# Fitting a minibinder to monkeypox virus OPG091

The target was protein OPG091 from monkeypox virus. Its binding site combined a charged face, a hydrophobic patch, and the end of a helix running into a loop with exposed backbone.

Target sequence: MDPVNFIKTYAPRGSIIFINYAMSLTSHLNPSIEKHVGIYYGTLLSEHLVVESTYRKGVRIVPLDRFFEGYLSAKVYMLENIQVMKIAADMSLTLLGIPYGFGHDRMYCFKLVAECYKNAGIDTSSKRILGKDIFLSQNFTDDNRWIKIYDSNNLTFWQIDYLKG

Starting minibinder, 67 residues: MRRDDDDDEDDEDDDEFQIEFLIKLMKNSKNPGFYAAVAIKYLIRRGVKSKKLILKLFIEVVRVLLQ

This is the structural model for those sequences.
């Protein structure tokens, strides 16, 4: 099952979606295997929507299909507490328009997710890099609170967990 | 990141898409004030200079809040 159809069918609002691209200007600067993240906002006006922060356009809301344009791989994570996830998703809209970056008043993709979830009561650990606290994909994927529900590199994973019920 | 580099020519069109989408949400919501605030913050944060787009948002915010 492709990630778009999976998310439309199974992913709760607030799920976080990690993707990699075929070629990225930042791929050599970011060694993480998950190069980009968005937060699944859910469905509005029959559109399935993701909030993300992109280098040129900052924090924006986009259709799910557009979020996945040019992807090579995708992973989707959720929390056990669905209400926390709903709060984080709702809070993502309050950040629309913030420019991309690592400065205090700027919002790179992993910080966007961490900030949404902080407003919902979930603090994300960070790594100290050059005197600054920086969020990386590992700060989510290595955190036992985050449950992987989809992995494009392991298509049998969700068939076992979701389809056998 | 690489994905958002593809259509750099559409940056102004993307701001219009965001604002028009937020207007649609505002007009179809039981909480229009929330979406109005989101749209106004977006406009300020992005530094949108289109007087037409600014006026369109203002008119729609007033129309919805007066209903």
């Amino acid at each position: 099952m492709d990630p778009v159809n999976f998310i439309k069918t199974y992913a709760p609002r607030g799920s976080i979606i990690f993707i990699n691209y075929a070629m990225s200007l930042t791929s050599h600067l970011n060694p993480s295997i998950e190069k980009h993240v968005g937060i699944y906002y859910g469905t509005l006006l029959s559109e399935h929507l993701v909030v993300e922060s992109t280098y040129r356009k900052g924090v924006r809301i986009v259709p799910l299909d557009r979020f996945f344009e040019g992807y090579l791989s995708a992973k989707v994570y959720m929390l056990e507490n669905i209400q926390v996830m709903k709060i984080a998703a709702d809070m993502s809209l309050t950040l629309l328009g913030i420019p991309y970056g690592f400065g205090h008043d700027r919002m790179y993709c992993f910080k966007l997710v961490a900030e949404c979830y902080k407003n919902a009561g979930i603090d994300t650990s960070s790594k100290r890099i050059l005197g600054k606290d920086i969020f990386l994909s590992q700060n989510f994927t290595d955190d036992n609170r985050w449950i992987k529900i989809y992995d494009s590199n392991n298509l049998t994973f969700w068939q076992i967990d979701y389809l056998k019920g | 990141m690489r994905r958002d580099d593809d259509d750099d020519e559409d940056d102004e069109d993307d701001d219009e898409f965001q604002i028009e989408f937020l207007i649609k949400l505002m007009k179809n919501s039981k909480n229009p004030g929330f979406y109005a605030a989101v749209a106004i913050k977006y406009l300020i944060r992005r530094g949108v200079k289109s007087k037409k787009l600014i006026l369109k948002l203002f008119i729609e915010v007033v129309r919805v809040l007066l209903q």

The binder's first helix lay against the charged face, its second reached across the hydrophobic patch, and its third followed the target's helix end and loop. All structures and effects described here were predicted by a structural model and, however plausible, were not verified by measurement. Each trial mutated the best binder so far, called the reference.

## The target's loop and hydrophobic patch

Trial 1 made Tyr42Phe in the binder's third helix, where the tyrosine rested against target Leu96 and Gly97. The mutation was expected to enhance affinity, and this design became the reference. Phenylalanine kept both partners, which suggested that the ring sufficed for packing here, although the contacts did not explain why removing the hydroxyl helped.

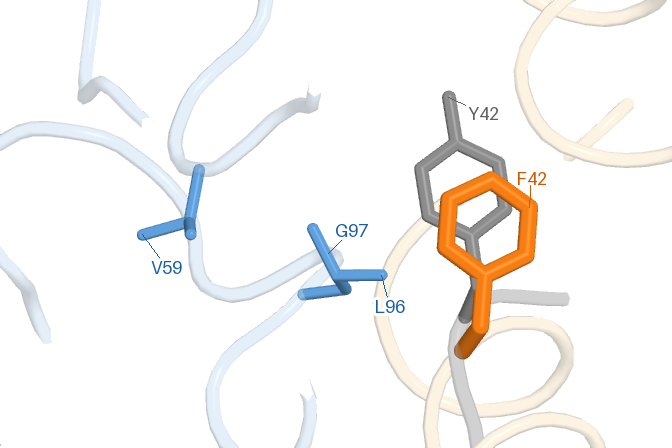
Tyr42Phe beside target Val59, Leu96 and Gly97, with the old side chain in gray, the new one in orange and target residues in blue. In every panel, a dashed line is a polar contact in that particular model; some don't hold up in repeat predictions, and the text doesn't count them.

Trial 2 combined Asp6Leu, Phe21Ile, Arg45Asn and the reversal Phe42Tyr. Binder Asp6 had no lasting contact, and Phe21, in the second helix, lay among target Tyr41, Leu44, Leu49, Ile61 and Leu93. Binder Arg45, a turn beyond Phe42, hydrogen-bonded to the backbone of target Thr94 and Leu96. Together the mutations were expected to enhance affinity, and all were carried forward.

Ile21 covered a smaller patch, target Leu44, Leu49 and Ile61. Asn45 kept the bond to target Leu96, while binder Lys41 took up bonding to target Thr94. Tyr42 packed as before, and Leu6 found no partner. A short amide apparently sufficed beside the loop, but no single mutation could be credited.

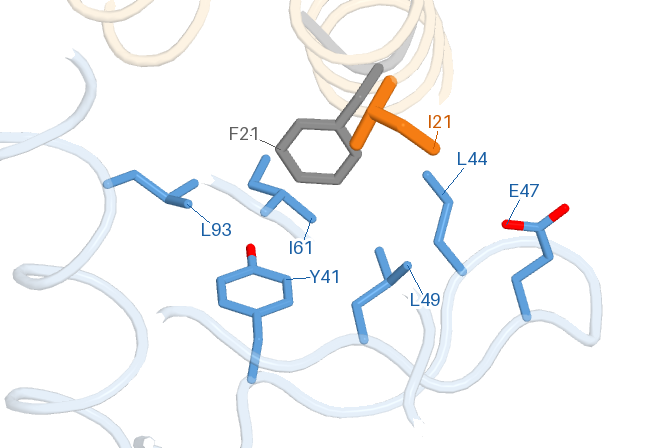
Phe21Ile among target Tyr41, Leu44, Leu49, Ile61 and Leu93.

## The charged face and the binder's N-terminal half

Trial 3 introduced Asp14Tyr, Leu22Ile, Gly33Ala and Lys51Pro. In the second helix, Asp14 touched target Lys57 and formed a salt bridge with target Arg60, while Leu22 met target Leu96. The other two positions lay off the interface. Predicted affinity was essentially unchanged, so the reference stood. Tyr14 lay against both basic residues, and Ile22 kept the leucine's partner. Packing a ring on long lysine and arginine side chains may have offset the lost salt bridge.

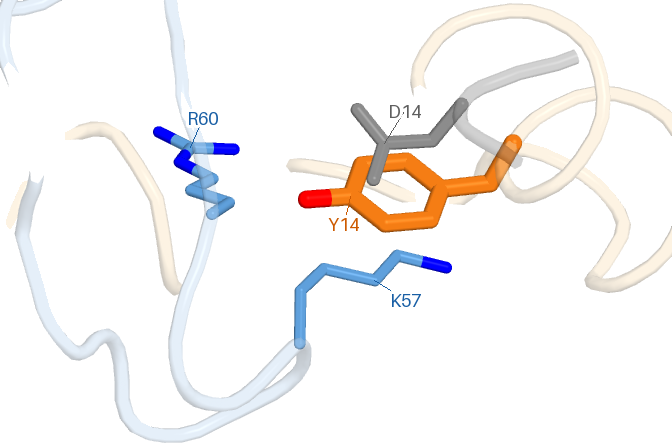
Asp14Tyr beside target Lys57 and Arg60.

Trial 4 tested Arg2Ser alone, near the binder's N terminus, where arginine had no regular partner. No real change in affinity was expected, and the mutation was left behind. Serine touched target Tyr55, but a small contact from a probably mobile chain end seemed to add little.

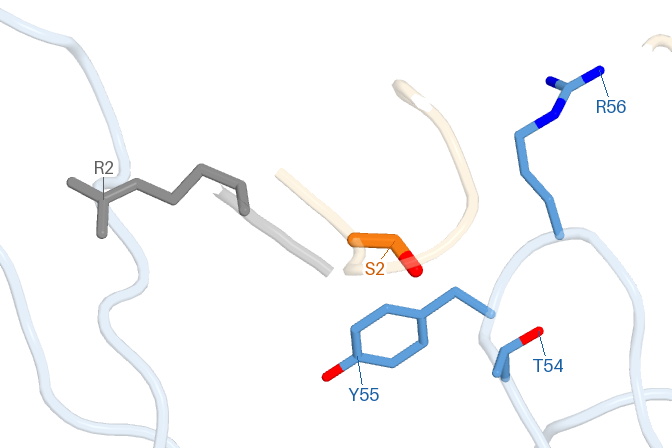
Arg2Ser near target Thr54, Tyr55 and Arg56, with the old binder overlaid on the new pose.

Trial 5 joined Arg2Ser to Lys27Glu in the second helix and Arg63Glu in the fourth. None of the replaced residues held a contact with the target. Expected affinity again stayed level, and the reference was retained. Ser2 now hydrogen-bonded to target Tyr21, Tyr100 and the backbone of Tyr55, to no evident benefit. Neither glutamate engaged the target, which probably explained why the charge reversals were tolerated.

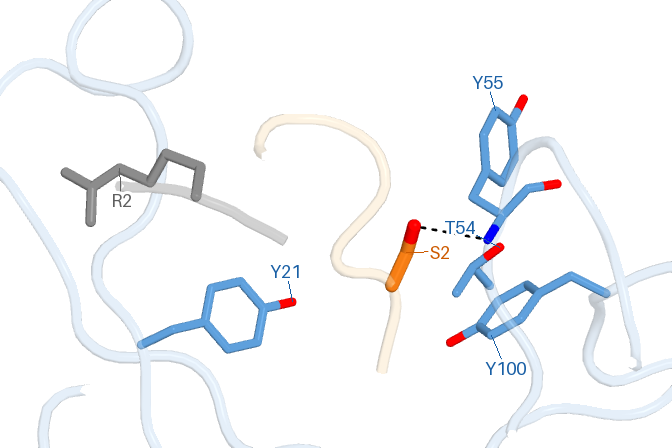
Arg2Ser near target Tyr21, Tyr55 and Tyr100, with the old binder overlaid on the new pose.

Trial 6 brought together Arg2Ser, Asp14Tyr and, in the fourth helix, Ile59Thr. Of the old residues, only Asp14 engaged the target, at Lys57 and Arg60. The set was expected to leave affinity about the same and was not kept. The binder shifted, with Tyr14 on the same basic pair and Ser2 grazing target Arg66 and Glu69. The serine's changing partners suggested that it had no preferred site.

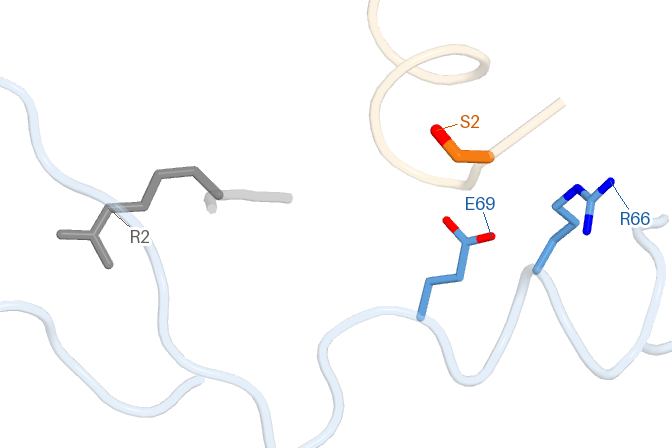
Arg2Ser near target Arg66 and Glu69, with the old binder overlaid on the new pose.

Trial 7 made Asp4Ser, Asp7Gln, Ile21Leu and Asn28Phe. In the first helix, Asp4 grazed target Tyr55 and Arg56, and Asp7 formed a salt bridge with target Arg60. In the second, Ile21 sat on the hydrophobic patch and Asn28 brushed target Leu45. This combination was expected to reduce affinity greatly and was discarded.

Ser4 hydrogen-bonded to target Arg60, Gln7 lay against target Arg56, and Leu21 and Phe28 kept their predecessors' partners. Removing two acids near a basic surface was a plausible cause. Binder Leu22 and Leu25 also lost packing, however, and no mutation was tested alone.

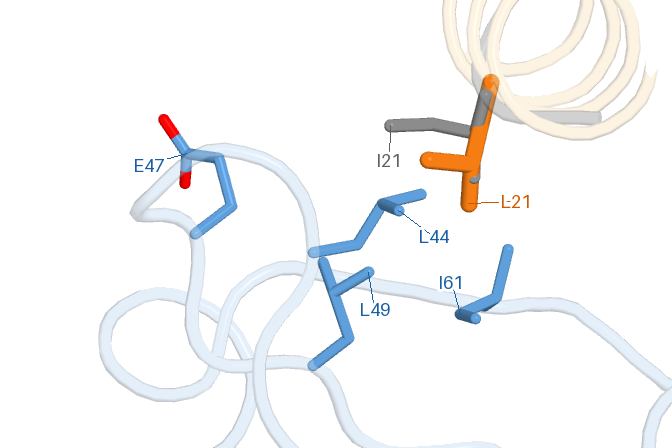
Ile21Leu beside target Leu44, Glu47, Leu49 and Ile61.

Trial 8 made Asp14Gln, replacing an acid paired with target Arg60 by a neutral amide. The predicted effect on affinity was negligible, and the reference remained. Glutamine hydrogen-bonded to that arginine and still touched target Lys57, so position 14 did not appear to require a charge.

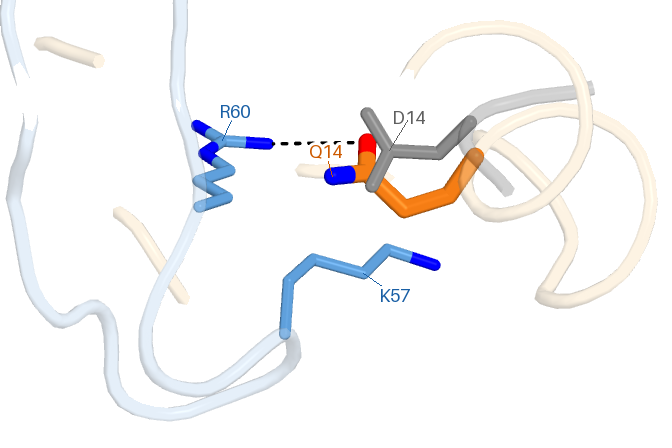
Asp14Gln beside target Lys57 and Arg60.

Trial 9 combined Arg2Ser and Asp14Tyr with Glu9Ile. Binder Glu9, in the loop after the first helix, formed a salt bridge with target Arg66 and bonded through its backbone to target Lys57. A slight enhancement of affinity was expected, making this the new reference. Ile9 kept the backbone bond without the salt bridge, Tyr14 lay on target Lys57 and Arg60, and Ser2 grazed target Glu69. Elsewhere, binder Tyr35 gained a hydrogen bond to target Tyr41. Comparison with trial 6 hinted at a role for Ile9, but that design also differed at position 59.

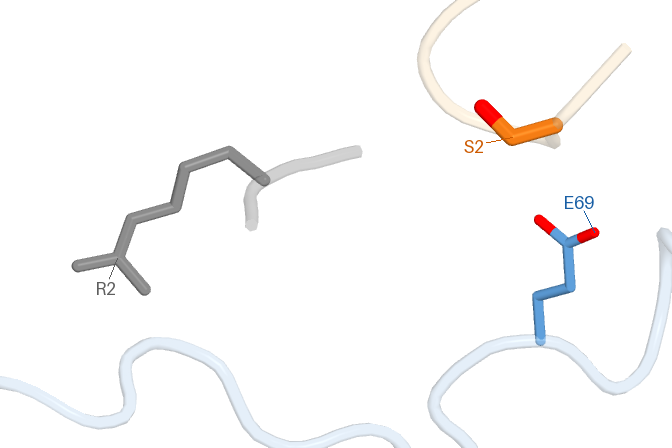
Arg2Ser near target Glu69, with the old binder overlaid on the new pose.

## From the target's polar pocket to its helix end

Trial 10 enlarged two side chains with Leu6Trp and Val38Met. Leu6 skimmed target Lys57, Arg60, Val62 and Arg66, while Val38, in the third helix, sat against target Leu93 and Thr94. The pair was expected to reduce affinity sharply and was dropped. Trp6 packed against target Arg60, Val62 and Arg66, and Met38 kept the valine's partners. However, binder Phe34 lost its packing on target Thr94, and binder Lys41 its hydrogen bond there. The added bulk may have unsettled the third helix.

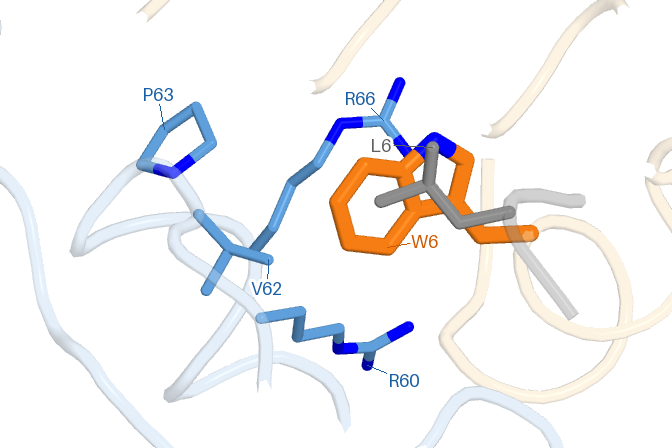
Leu6Trp beside target Arg60, Val62, Pro63 and Arg66.

Trial 11 placed Lys30Ser in the loop between the binder's second and third helices, clear of the target. Affinity was expected to hold steady, and the reference was unchanged. Serine made no contact either, the likely reason it mattered so little.

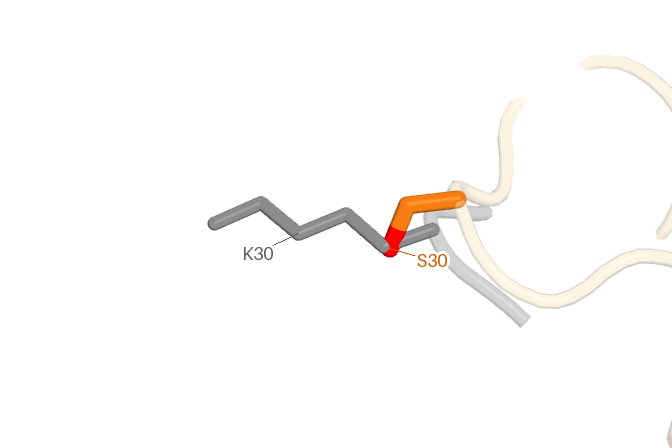
Lys30Ser, with no target residue near enough to be drawn.

Trial 12 paired Arg3Lys with Leu25Ala. Binder Arg3 occupied a polar pocket, packing against target Tyr21 and Glu69, hydrogen-bonding to both, and forming a salt bridge with target Glu52. Binder Leu25 lay on target Tyr41 and Leu44. A large reduction in affinity was predicted, and neither mutation was kept. Lys3 preserved the polar bonds but lost the packing, while Ala25 reached only target Leu44. Losing the flat guanidinium group, the leucine's hydrophobic surface, or both could have been responsible.

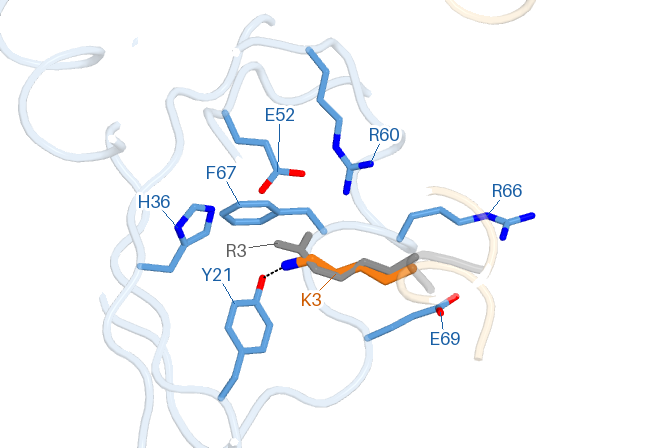
Arg3Lys among target Tyr21, Glu52, Arg60 and Glu69.

Trial 13 made Tyr14Gln, Tyr35Leu, Tyr42His and Arg46Glu. Tyr14 had rested on target Lys57 and Arg60, Tyr35 had engaged target Tyr41 and Leu93, and Tyr42 had covered target Leu96 and Gly97. Binder Arg46 touched target Gly97, close to target Lys57. The set was expected to reduce affinity severely and was rejected. The binder could not be placed reliably, so its new contacts were unknown. Removing three tyrosines may have stripped too much packing, although glutamine at position 14 had been tolerated in trial 8.

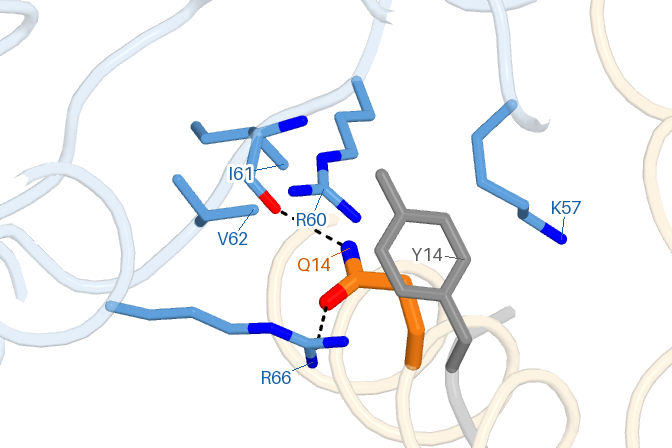
Tyr14Gln with target Lys57, Arg60 and Ile61, with the old binder overlaid on the new pose.

Trial 14 tested Asn45Phe, where asparagine bonded to the backbone of target Leu96 and touched target Gly97 and Ile98. Predicted affinity hardly moved, so asparagine stayed. The ring kept the packing without the hydrogen bond, which suggested that this bond was dispensable.

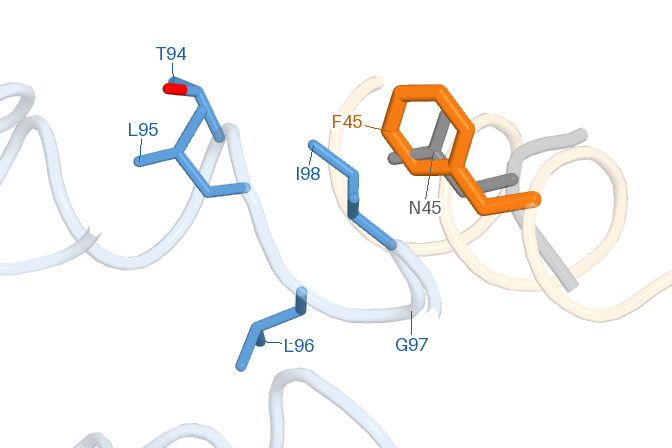
Asn45Phe along target Thr94 through Ile98.

Trial 15 combined Asn45Phe, at that same loop contact, with Arg3Ser, Phe34Asn and Arg46Ser. Arg3 had filled the polar pocket, Phe34 had touched target Thr94, and Arg46 had touched target Gly97. Expected affinity fell steeply, and the reference stood. No dependable binding arrangement emerged. Since Asn45Phe alone was neutral, the loss probably involved one or more of the three shortened side chains.

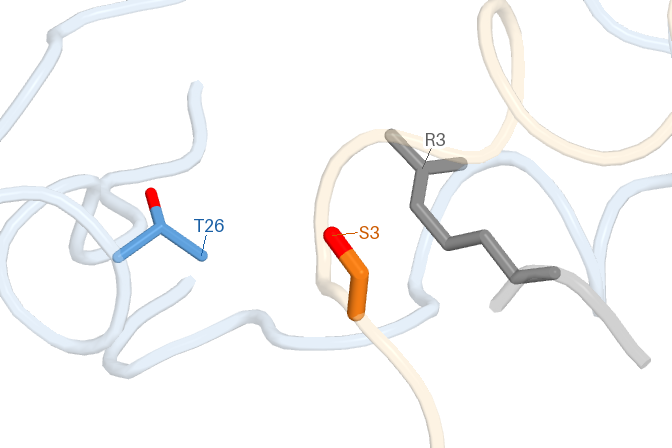
Arg3Ser with target Thr26, with the old binder overlaid on the new pose.

## The hydrophobic center and its rim

Trial 16 made Leu22Ile and Gly47Lys. Leu22 lay against target Leu96, while Gly47, in the loop after the third helix, had no partner. The pair was expected to enhance affinity slightly and entered the reference. Ile22 kept the same contact and Lys47 made none, so the contacts left the gain unexplained.

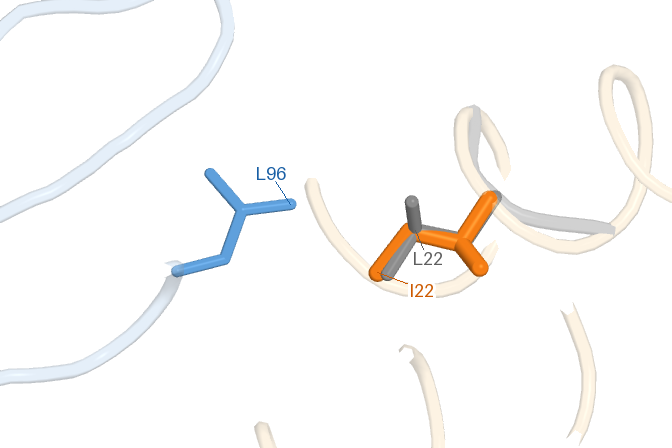
Leu22Ile beside target Leu96.

Trial 17 introduced Arg3Met, Ile22Asp and Val38Ile. Arg3 had engaged target Tyr21 and Glu69, while Ile22 and Val38 had rested on target Leu96 and Leu93, respectively. These mutations were expected to reduce affinity greatly and were discarded. The binder's placement became too uncertain to assign contacts. A carboxylate facing leucine would be costly to bury, and methionine lacks arginine's hydrogen-bond donors, but neither explanation was tested separately.

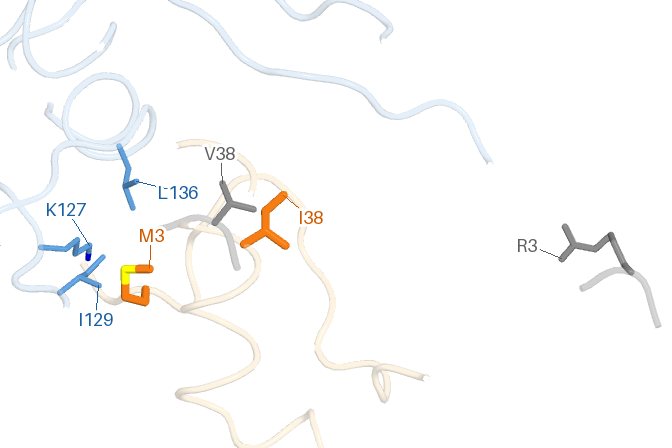
Arg3Met and Val38Ile with target Lys127, Ile129 and Leu136, with the old binder overlaid on the new pose.

Trial 18 tested Leu25Met, where leucine met target Tyr41 and Leu44. Little difference in affinity was expected, and leucine was retained. Methionine kept both partners and also reached target Leu93, while binder Tyr35 lost its hydrogen bond to target Tyr41. The two effects may have canceled.

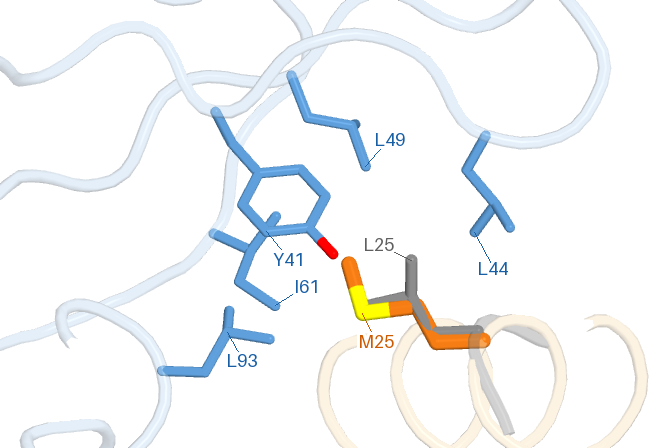
Leu25Met among target Tyr41, Leu44 and Leu93.

Trial 19 made Asp4Lys, Lys27Glu and Gly33Ala, one in each of the first three helices. None of the old residues had a persistent target contact. The combination was expected to enhance affinity and became the reference. Lys4 just reached target Glu69, and the other two stayed off the interface. Attraction to that glutamate may have helped, as might alanine's greater preference for a helix. Lys27Glu and Gly33Ala had each appeared in neutral sets, which pointed toward Asp4Lys without isolating it.

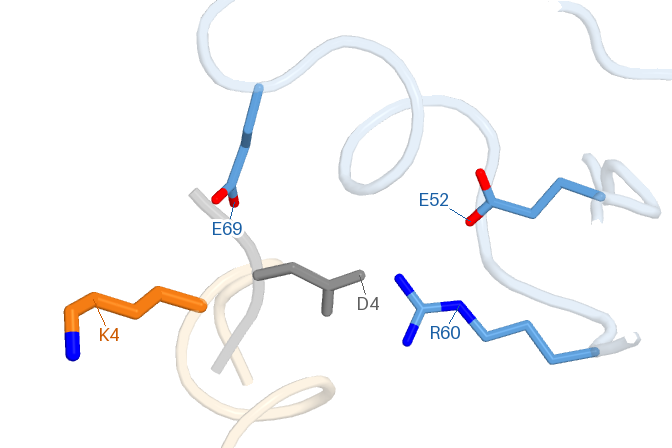
Asp4Lys near target Glu52, Arg60 and Glu69.

## The whole interface

The design from trial 19 was the best overall, with a confidently modelled interface and much higher expected affinity than the start. It carried Arg2Ser, Asp4Lys, Asp6Leu, Glu9Ile, Asp14Tyr, Phe21Ile, Leu22Ile, Lys27Glu, Gly33Ala, Arg45Asn and Gly47Lys.

Final sequence: MSRKDLDDIDDEDYDEFQIEIIIKLMENSKNPAFYAAVAIKYLINRKVKSKKLILKLFIEVVRVLLQ

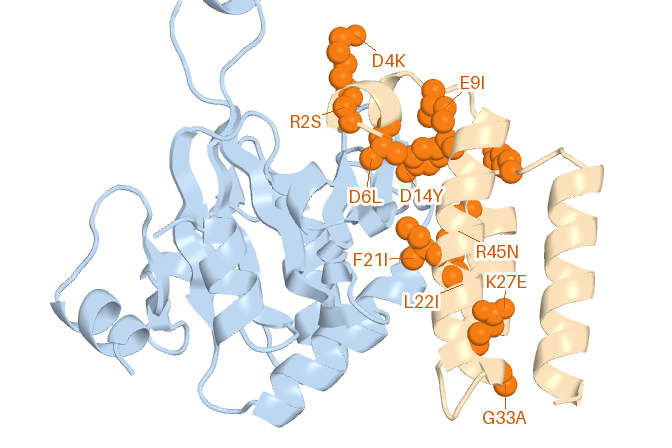
The final complex, with the target in pale blue, the binder in pale orange and side chains that differ from the start as orange spheres.

On the charged face, the predictions favored keeping binder Arg3 against target Tyr21, Glu52 and Glu69, along with acids at binder positions 7 and 11 to pair with target Arg60 and Lys57. Position 14 accepted aspartate, glutamine or tyrosine.

At the center, they favored hydrophobic side chains: isoleucine at 21 against target Ile61, isoleucine or leucine at 22 against target Leu96, and leucine or methionine at 25 against target Tyr41 and Leu44. Binder Phe34, Tyr35 and Val38 covered the target's helix end. Along its loop, phenylalanine or tyrosine suited position 42, while position 45 was permissive.

The predictions argued against replacing binder Arg3 or Arg46, removing the acid at 7, placing a charge at 22, shrinking 25, stripping the aromatic residues, or enlarging 6 and 38 together. Each warning came from combined mutations, so it applied more firmly to those combinations than to any one residue.